# Mutating a nanobody against a Devosia DUF982 protein

The target is a DUF982 domain-containing protein from Devosia: MGLRNFASPVTLKSNVKSTRTFRVNNAADALDYLERFWRGARTREYRRAYAVCQSAVENLASAEAARGYLVAAAEGAGLLYRRSGHSQHAQ

The starting binder is this nanobody: QVQLVESGGGLVQAGGSLRLSCAASGFTFRIIIMHWYRQAPGKEREWVAAIITRGGKTHYADSVKGRFTISRDNAKNTVYLQMNSLKPEDTAVYYCNVETLSSGQPLDDYWGQGTQVTVSS

The site is mostly helical. The target's Arg44, Arg47 and Arg48 form a basic patch beside a nonpolar surface around Tyr50, Ala51, Val52 and Tyr69, with acidic Glu35 and Glu58 nearby. Numbering runs sequentially along each chain and follows no antibody scheme.

No experiment stands behind these structures or binding outcomes; all are predictions. Each round mutates the best design so far, the incumbent, and is judged against it.

1. The round combines I32R, H35E and R54Q. Binder Ile32 rests on target Ala51, binder His35 grazes target Arg47, and binder Arg54 meets the target's Gln54, Leu60 and Glu58, the last through a salt bridge. The variant is a far weaker predicted binder than the incumbent. No reliable pose emerges, so contacts cannot explain why.

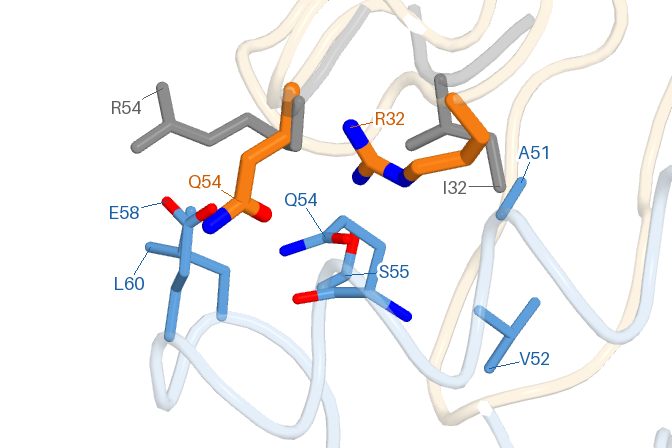
R54Q and I32R overlaid on the earlier pose near target Ala51 and Glu58, with old side chains gray, new ones orange and target residues blue. Each close-up shows one of several predicted models, with close polar atoms joined by dashes; the discussion ignores those that don't recur across predictions.

2. Next come T53A, R54A and K57N. Binder Thr53 has no stable partner, binder Arg54 pairs with target Glu58, and binder Lys57 pairs with target Glu35 while leaning on target Tyr50. Versus the incumbent, the set is predicted to bind worse. Ala54 still touches target Gln54 and Asn57 hydrogen-bonds to target Tyr50, but the salt bridges are gone, which may contribute.

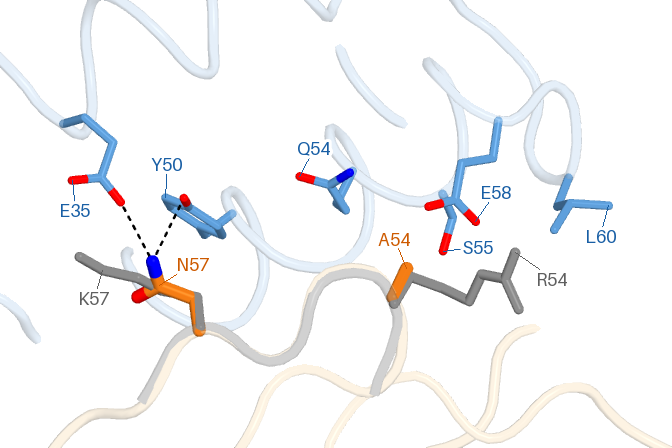
R54A and K57N near target Glu35, Tyr50, Gln54 and Glu58.

3. R54V alone replaces the arginine lying against the target's Gln54, Glu58 and Leu60. It produces tighter predicted binding and becomes the incumbent. Valine stays against target Gln54 and Glu58 without a salt bridge, suggesting that compact packing is worth more here than a flexible charged chain.

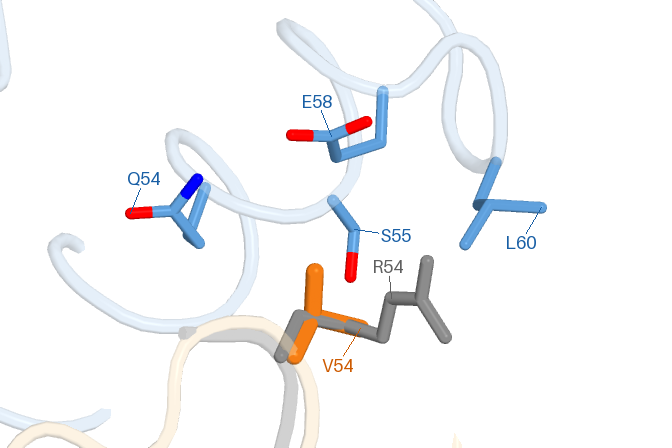
R54V near target Gln54, Glu58 and Leu60.

4. L107I changes a CDR3 leucine that contacts the target's Arg48 and Tyr69, with a backbone hydrogen bond to the latter. I'd call it a predicted winner, and it is carried forward. Those contacts persist, and binder Ile33 now reaches target Arg47. Isoleucine's shape may simply fit better.

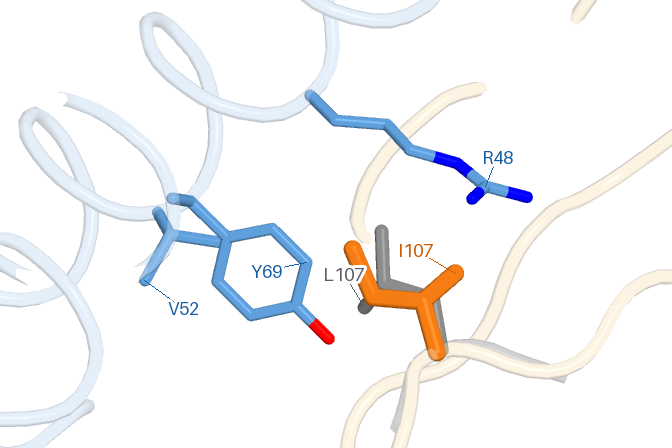
L107I near target Arg48, Val52 and Tyr69.

5. I52M, N97E and I107V alter residues that respectively touch target Ala51, skim target Arg44, and hold target Arg48 and Tyr69. Predicted binding is sharply down. Met52 adds contact with target Arg47 and Glu97 forms a salt bridge to target Arg44, but Val107 loses its hold. That loss may outweigh the gains, though no mutation is isolated.

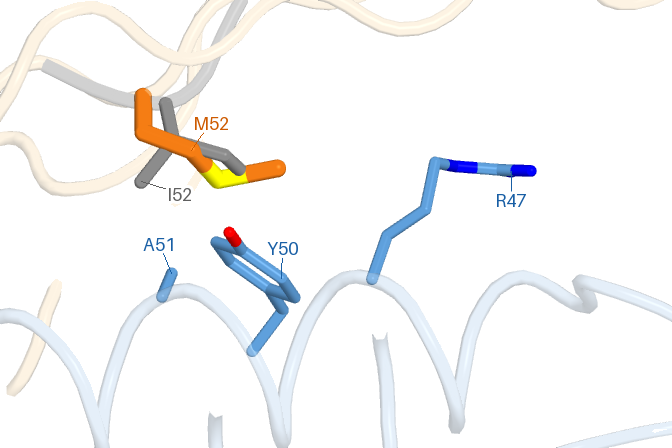
I52M near target Arg47, Tyr50 and Ala51.

6. R30V, L101I and I107Y arrive together. Binder Arg30 hydrogen-bonds to the target's Ser55 and Leu60 backbone, binder Leu101 touches target Val52, and binder Ile107 meets target Arg48 and Tyr69. The set greatly underperforms the incumbent in the prediction. Val30 disengages, Ile101 keeps its contact, and Tyr107 lets go of target Tyr69. The lost hydrogen bonds are a plausible cost.

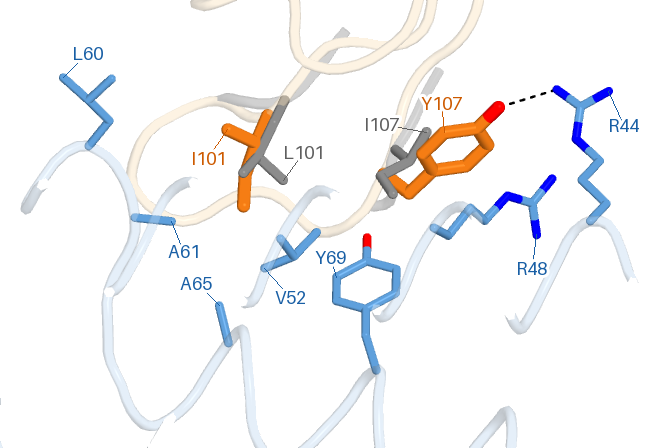
I107Y and L101I near target Arg48, Val52 and Tyr69.

7. I32L, K57L and I107Y replace the partners of target Ala51, of target Glu35 and Tyr50, and of target Arg48 and Tyr69. This is a much weaker predicted binder. Leu32 extends to target Val52, but Leu57 cannot form the salt bridge, Tyr107 comes away, and binder Arg30 loses its bond to target Ser55. Any of these could matter.

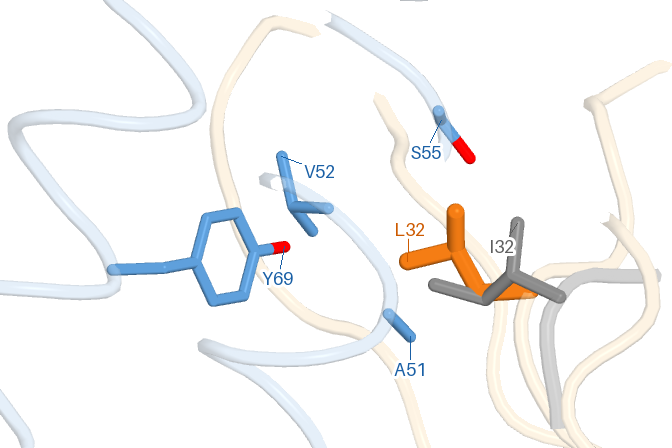
I32L near target Ala51, Val52 and Ser55.

8. F29D changes a CDR1 phenylalanine with no lasting target contact. Versus the incumbent, it is expected to bind about equally well, and it is not kept. Aspartate also finds no partner, which probably explains the tolerance.

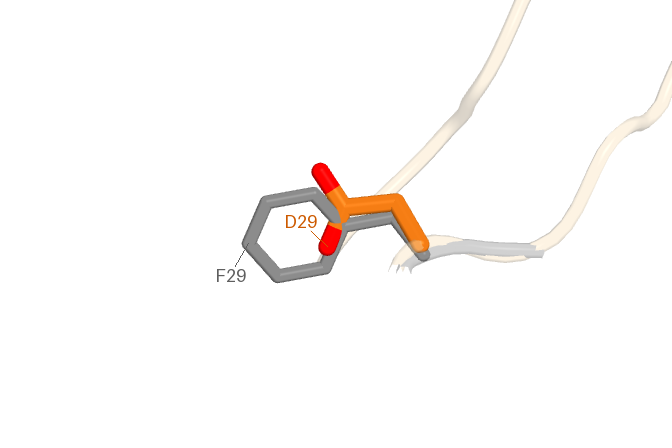
F29D, with no target residue close enough to draw.

9. K57D reverses the charge of the lysine engaging the target's Glu35 and Tyr50. It produces far looser modelled binding. Aspartate hydrogen-bonds to target Tyr50 but puts a negative charge beside target Glu35, and binder His59 loses target Arg47. Trading attraction for repulsion is the likely cause.

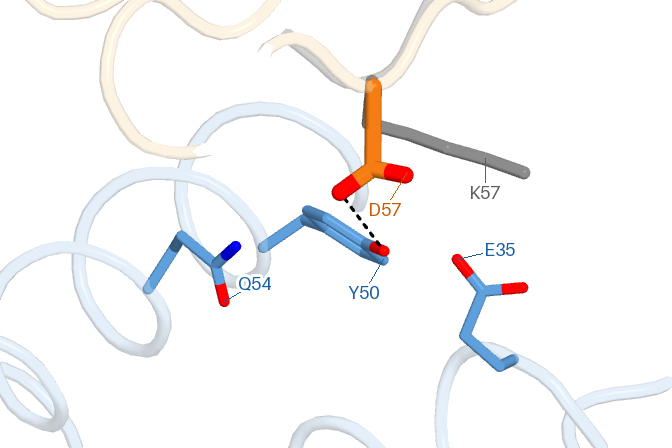
K57D near target Glu35, Tyr50 and Gln54.

10. S103P replaces a CDR3 serine that makes no consistent contact. I'd call it neutral for predicted binding, so the incumbent stays. Proline likewise leaves the target alone, and the loop apparently accepts its stiffness.

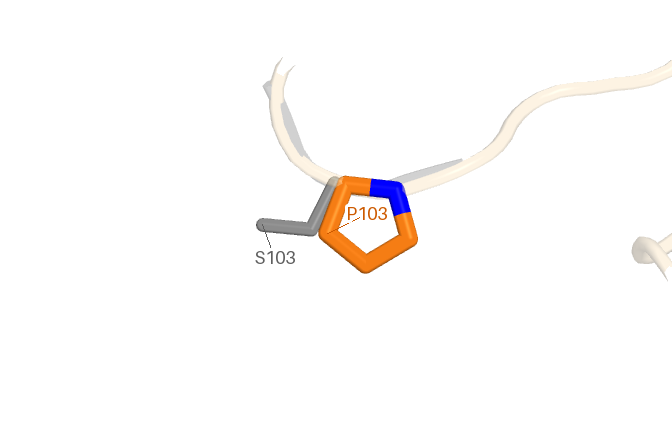
S103P, with no target residue close enough to draw.

11. K57L, on its own, replaces the lysine beside the target's Glu35 and Tyr50. Computed binding is steeply down. Leucine retains target Tyr50, which binder Ile52 now touches too, but the salt bridge disappears. Since an uncharged replacement also suffers, the positive charge itself appears valuable.

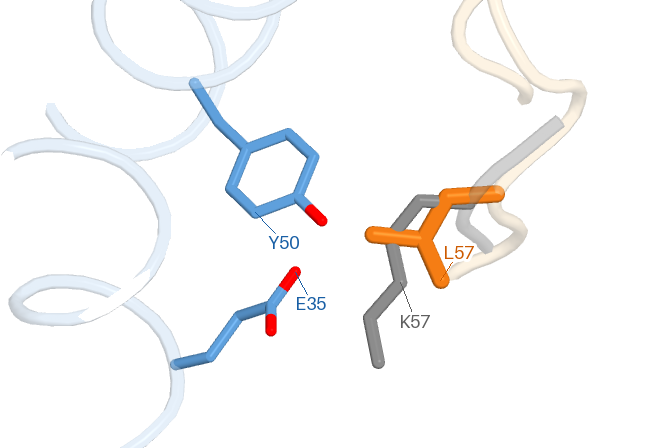
K57L near target Glu35 and Tyr50.

12. I107V shortens the side chain lying on the target's Arg48 and Tyr69. It underperforms the incumbent in the model. Valine keeps the same partners and backbone hydrogen bond, so the contacts offer no clear explanation. It may fill the space less completely.

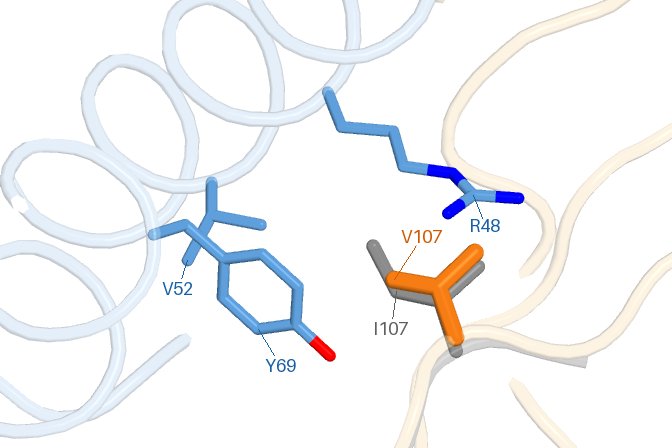
I107V near target Arg48, Val52 and Tyr69.

13. I33R and E99N now accompany I107V. Binder Ile33 lies on the target's Arg47, Arg48 and Ala51, binder Glu99 forms salt bridges with target Arg44 and Arg48, and binder Ile107 holds target Arg48 and Tyr69. The result is a far weaker predicted binder. Its pose is uncertain, but adding a positive charge and removing a negative one opposite arginines is probably unfavorable.

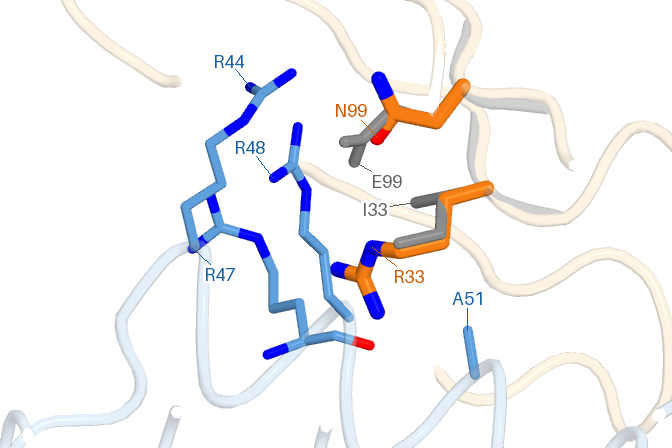
I33R and E99N overlaid on the earlier pose near target Arg44, Arg47 and Arg48.

14. I32T puts a smaller, polar residue where isoleucine covers target Ala51. Versus the incumbent, it is predicted to bind much worse. Threonine makes no stable contact, and binder Arg30 loses its bond to target Ser55. New packing elsewhere does not compensate, suggesting that this spot needs nonpolar bulk.

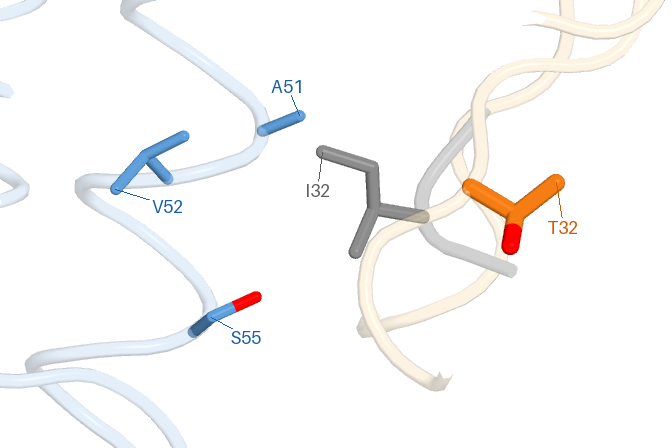
I32T near target Ala51, Val52 and Ser55.

15. The round combines G55N, E99V and D109Y. Binder Gly55 brushes target Gln54, while both binder acids pair with target Arg44, and Glu99 also with target Arg48. The set produces far looser predicted binding. No dependable pose is available, though removing acids from the basic patch is a reasonable suspect.

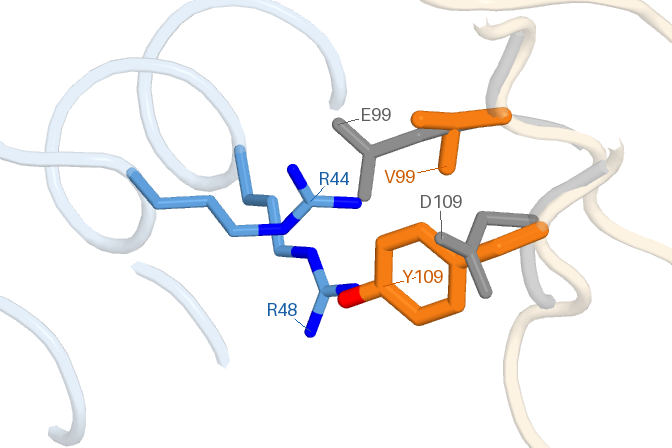
D109Y and E99V overlaid on the earlier pose near target Arg44 and Arg48.

16. P106M replaces a CDR3 proline that only grazes target Tyr69. I'd call it a predicted draw, and it is not adopted. Methionine remains just as peripheral. Binder Gln105 gains contact with target Ala65 and a backbone hydrogen bond to target Tyr69, so added contacts need not improve a design.

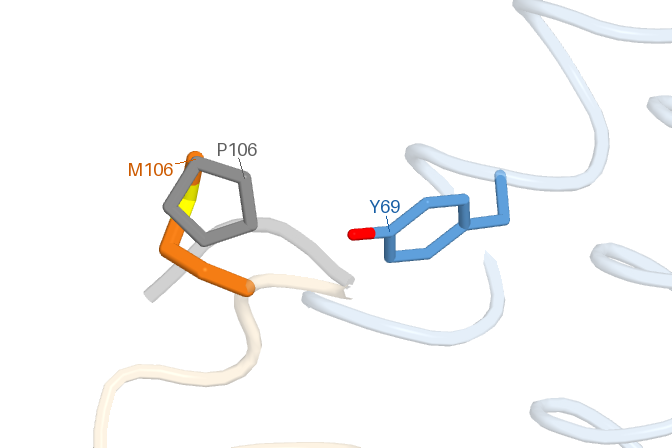
P106M near target Tyr69.

17. E99W replaces the glutamate paired with the target's Arg44 and Arg48. Predicted binding is far down. Tryptophan lies against both arginines without salt bridges. Binder Ile33 also loses target Arg48 and Ala51, and binder Tyr37 loses its hydrogen bond to target Arg44. Lost charge and added bulk probably both contribute.

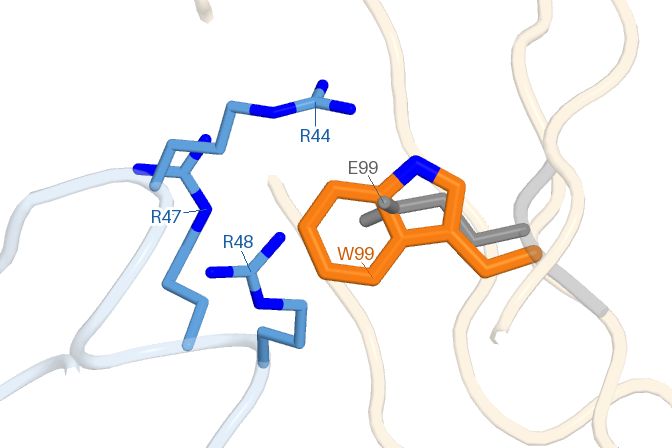
E99W near target Arg44, Arg47 and Arg48.

18. L101D changes the CDR3 leucine resting on target Val52. It is predicted to underperform the incumbent. Aspartate leaves that valine and merely skims target Ala61, likely because a charged group suits the nonpolar surface poorly.

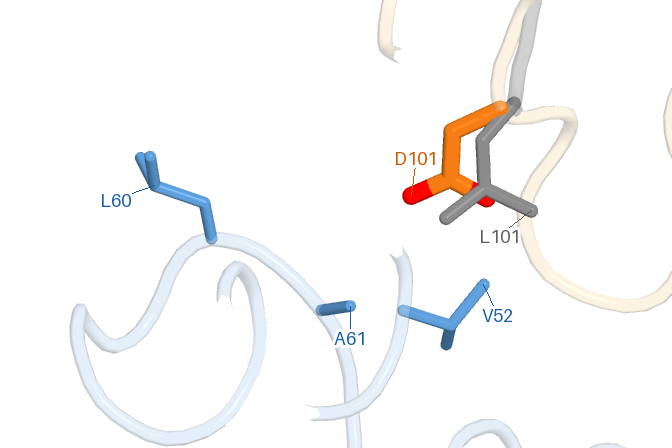
L101D near target Val52, Leu60 and Ala61.

19. I33L, H59L and P106K come together. Binder Ile33 contacts the target's Arg47, Arg48 and Ala51, binder His59 meets target Tyr46 and Arg47, and binder Pro106 brushes target Tyr69. The variant is a stronger predicted binder and becomes the incumbent. Leu33 keeps the same partners, Leu59 adds target Arg42, and Lys106 stays marginal. Binder Tyr37 shifts its hydrogen bond from target Arg44 to Arg47, the binder's Ile52 and Gln105 gain target Tyr50 and Ala65 respectively, and binder Leu101 leaves target Val52. Better overall packing may be responsible, but no single mutation can take the credit.

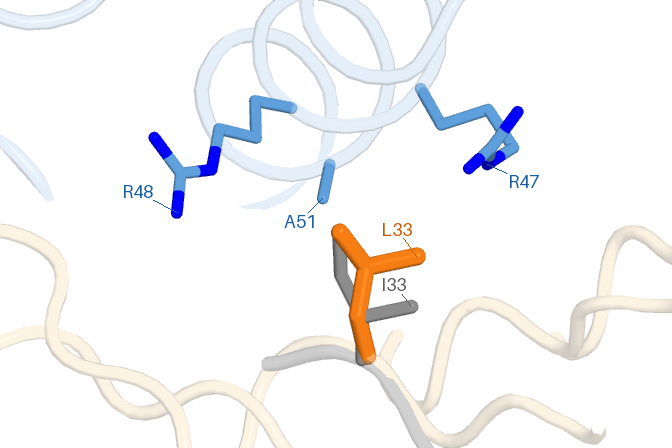
I33L near target Arg47, Arg48 and Ala51.

The best design carries I33L, R54V, H59L, P106K and L107I. It is predicted to bind far better than the start, with a confidently modelled interface.

Its sequence is: QVQLVESGGGLVQAGGSLRLSCAASGFTFRIILMHWYRQAPGKEREWVAAIITVGGKTLYADSVKGRFTISRDNAKNTVYLQMNSLKPEDTAVYYCNVETLSSGQKIDDYWGQGTQVTVSS

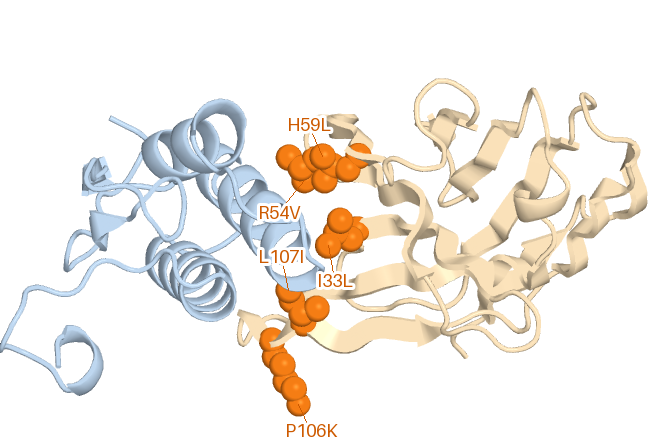
The final complex, with the target pale blue, the binder pale orange and side chains that differ from the start as orange spheres.

For this target, the predictions favor matched charges around a nonpolar center. The binder's Glu99 and Asp109 face the target's basic patch, although Asp109 is never tested alone, and binder Lys57 supplies a positive partner for target Glu35. Aliphatic side chains at binder positions 32, 33 and 52 cover target Ala51, while binder Arg30 hydrogen-bonds to the target's Ser55 and Leu60 backbone.

Shape counts too. The models prefer isoleucine to leucine or valine at binder position 107, valine to arginine at 54, and leucine to aspartate at 101. Leucines at 33 and 59 are supported only as a set with Lys106. The predictions argue against removing the binder's charges at 57 or 99, making position 32 small and polar, or loosening the hold of position 107 on target Tyr69.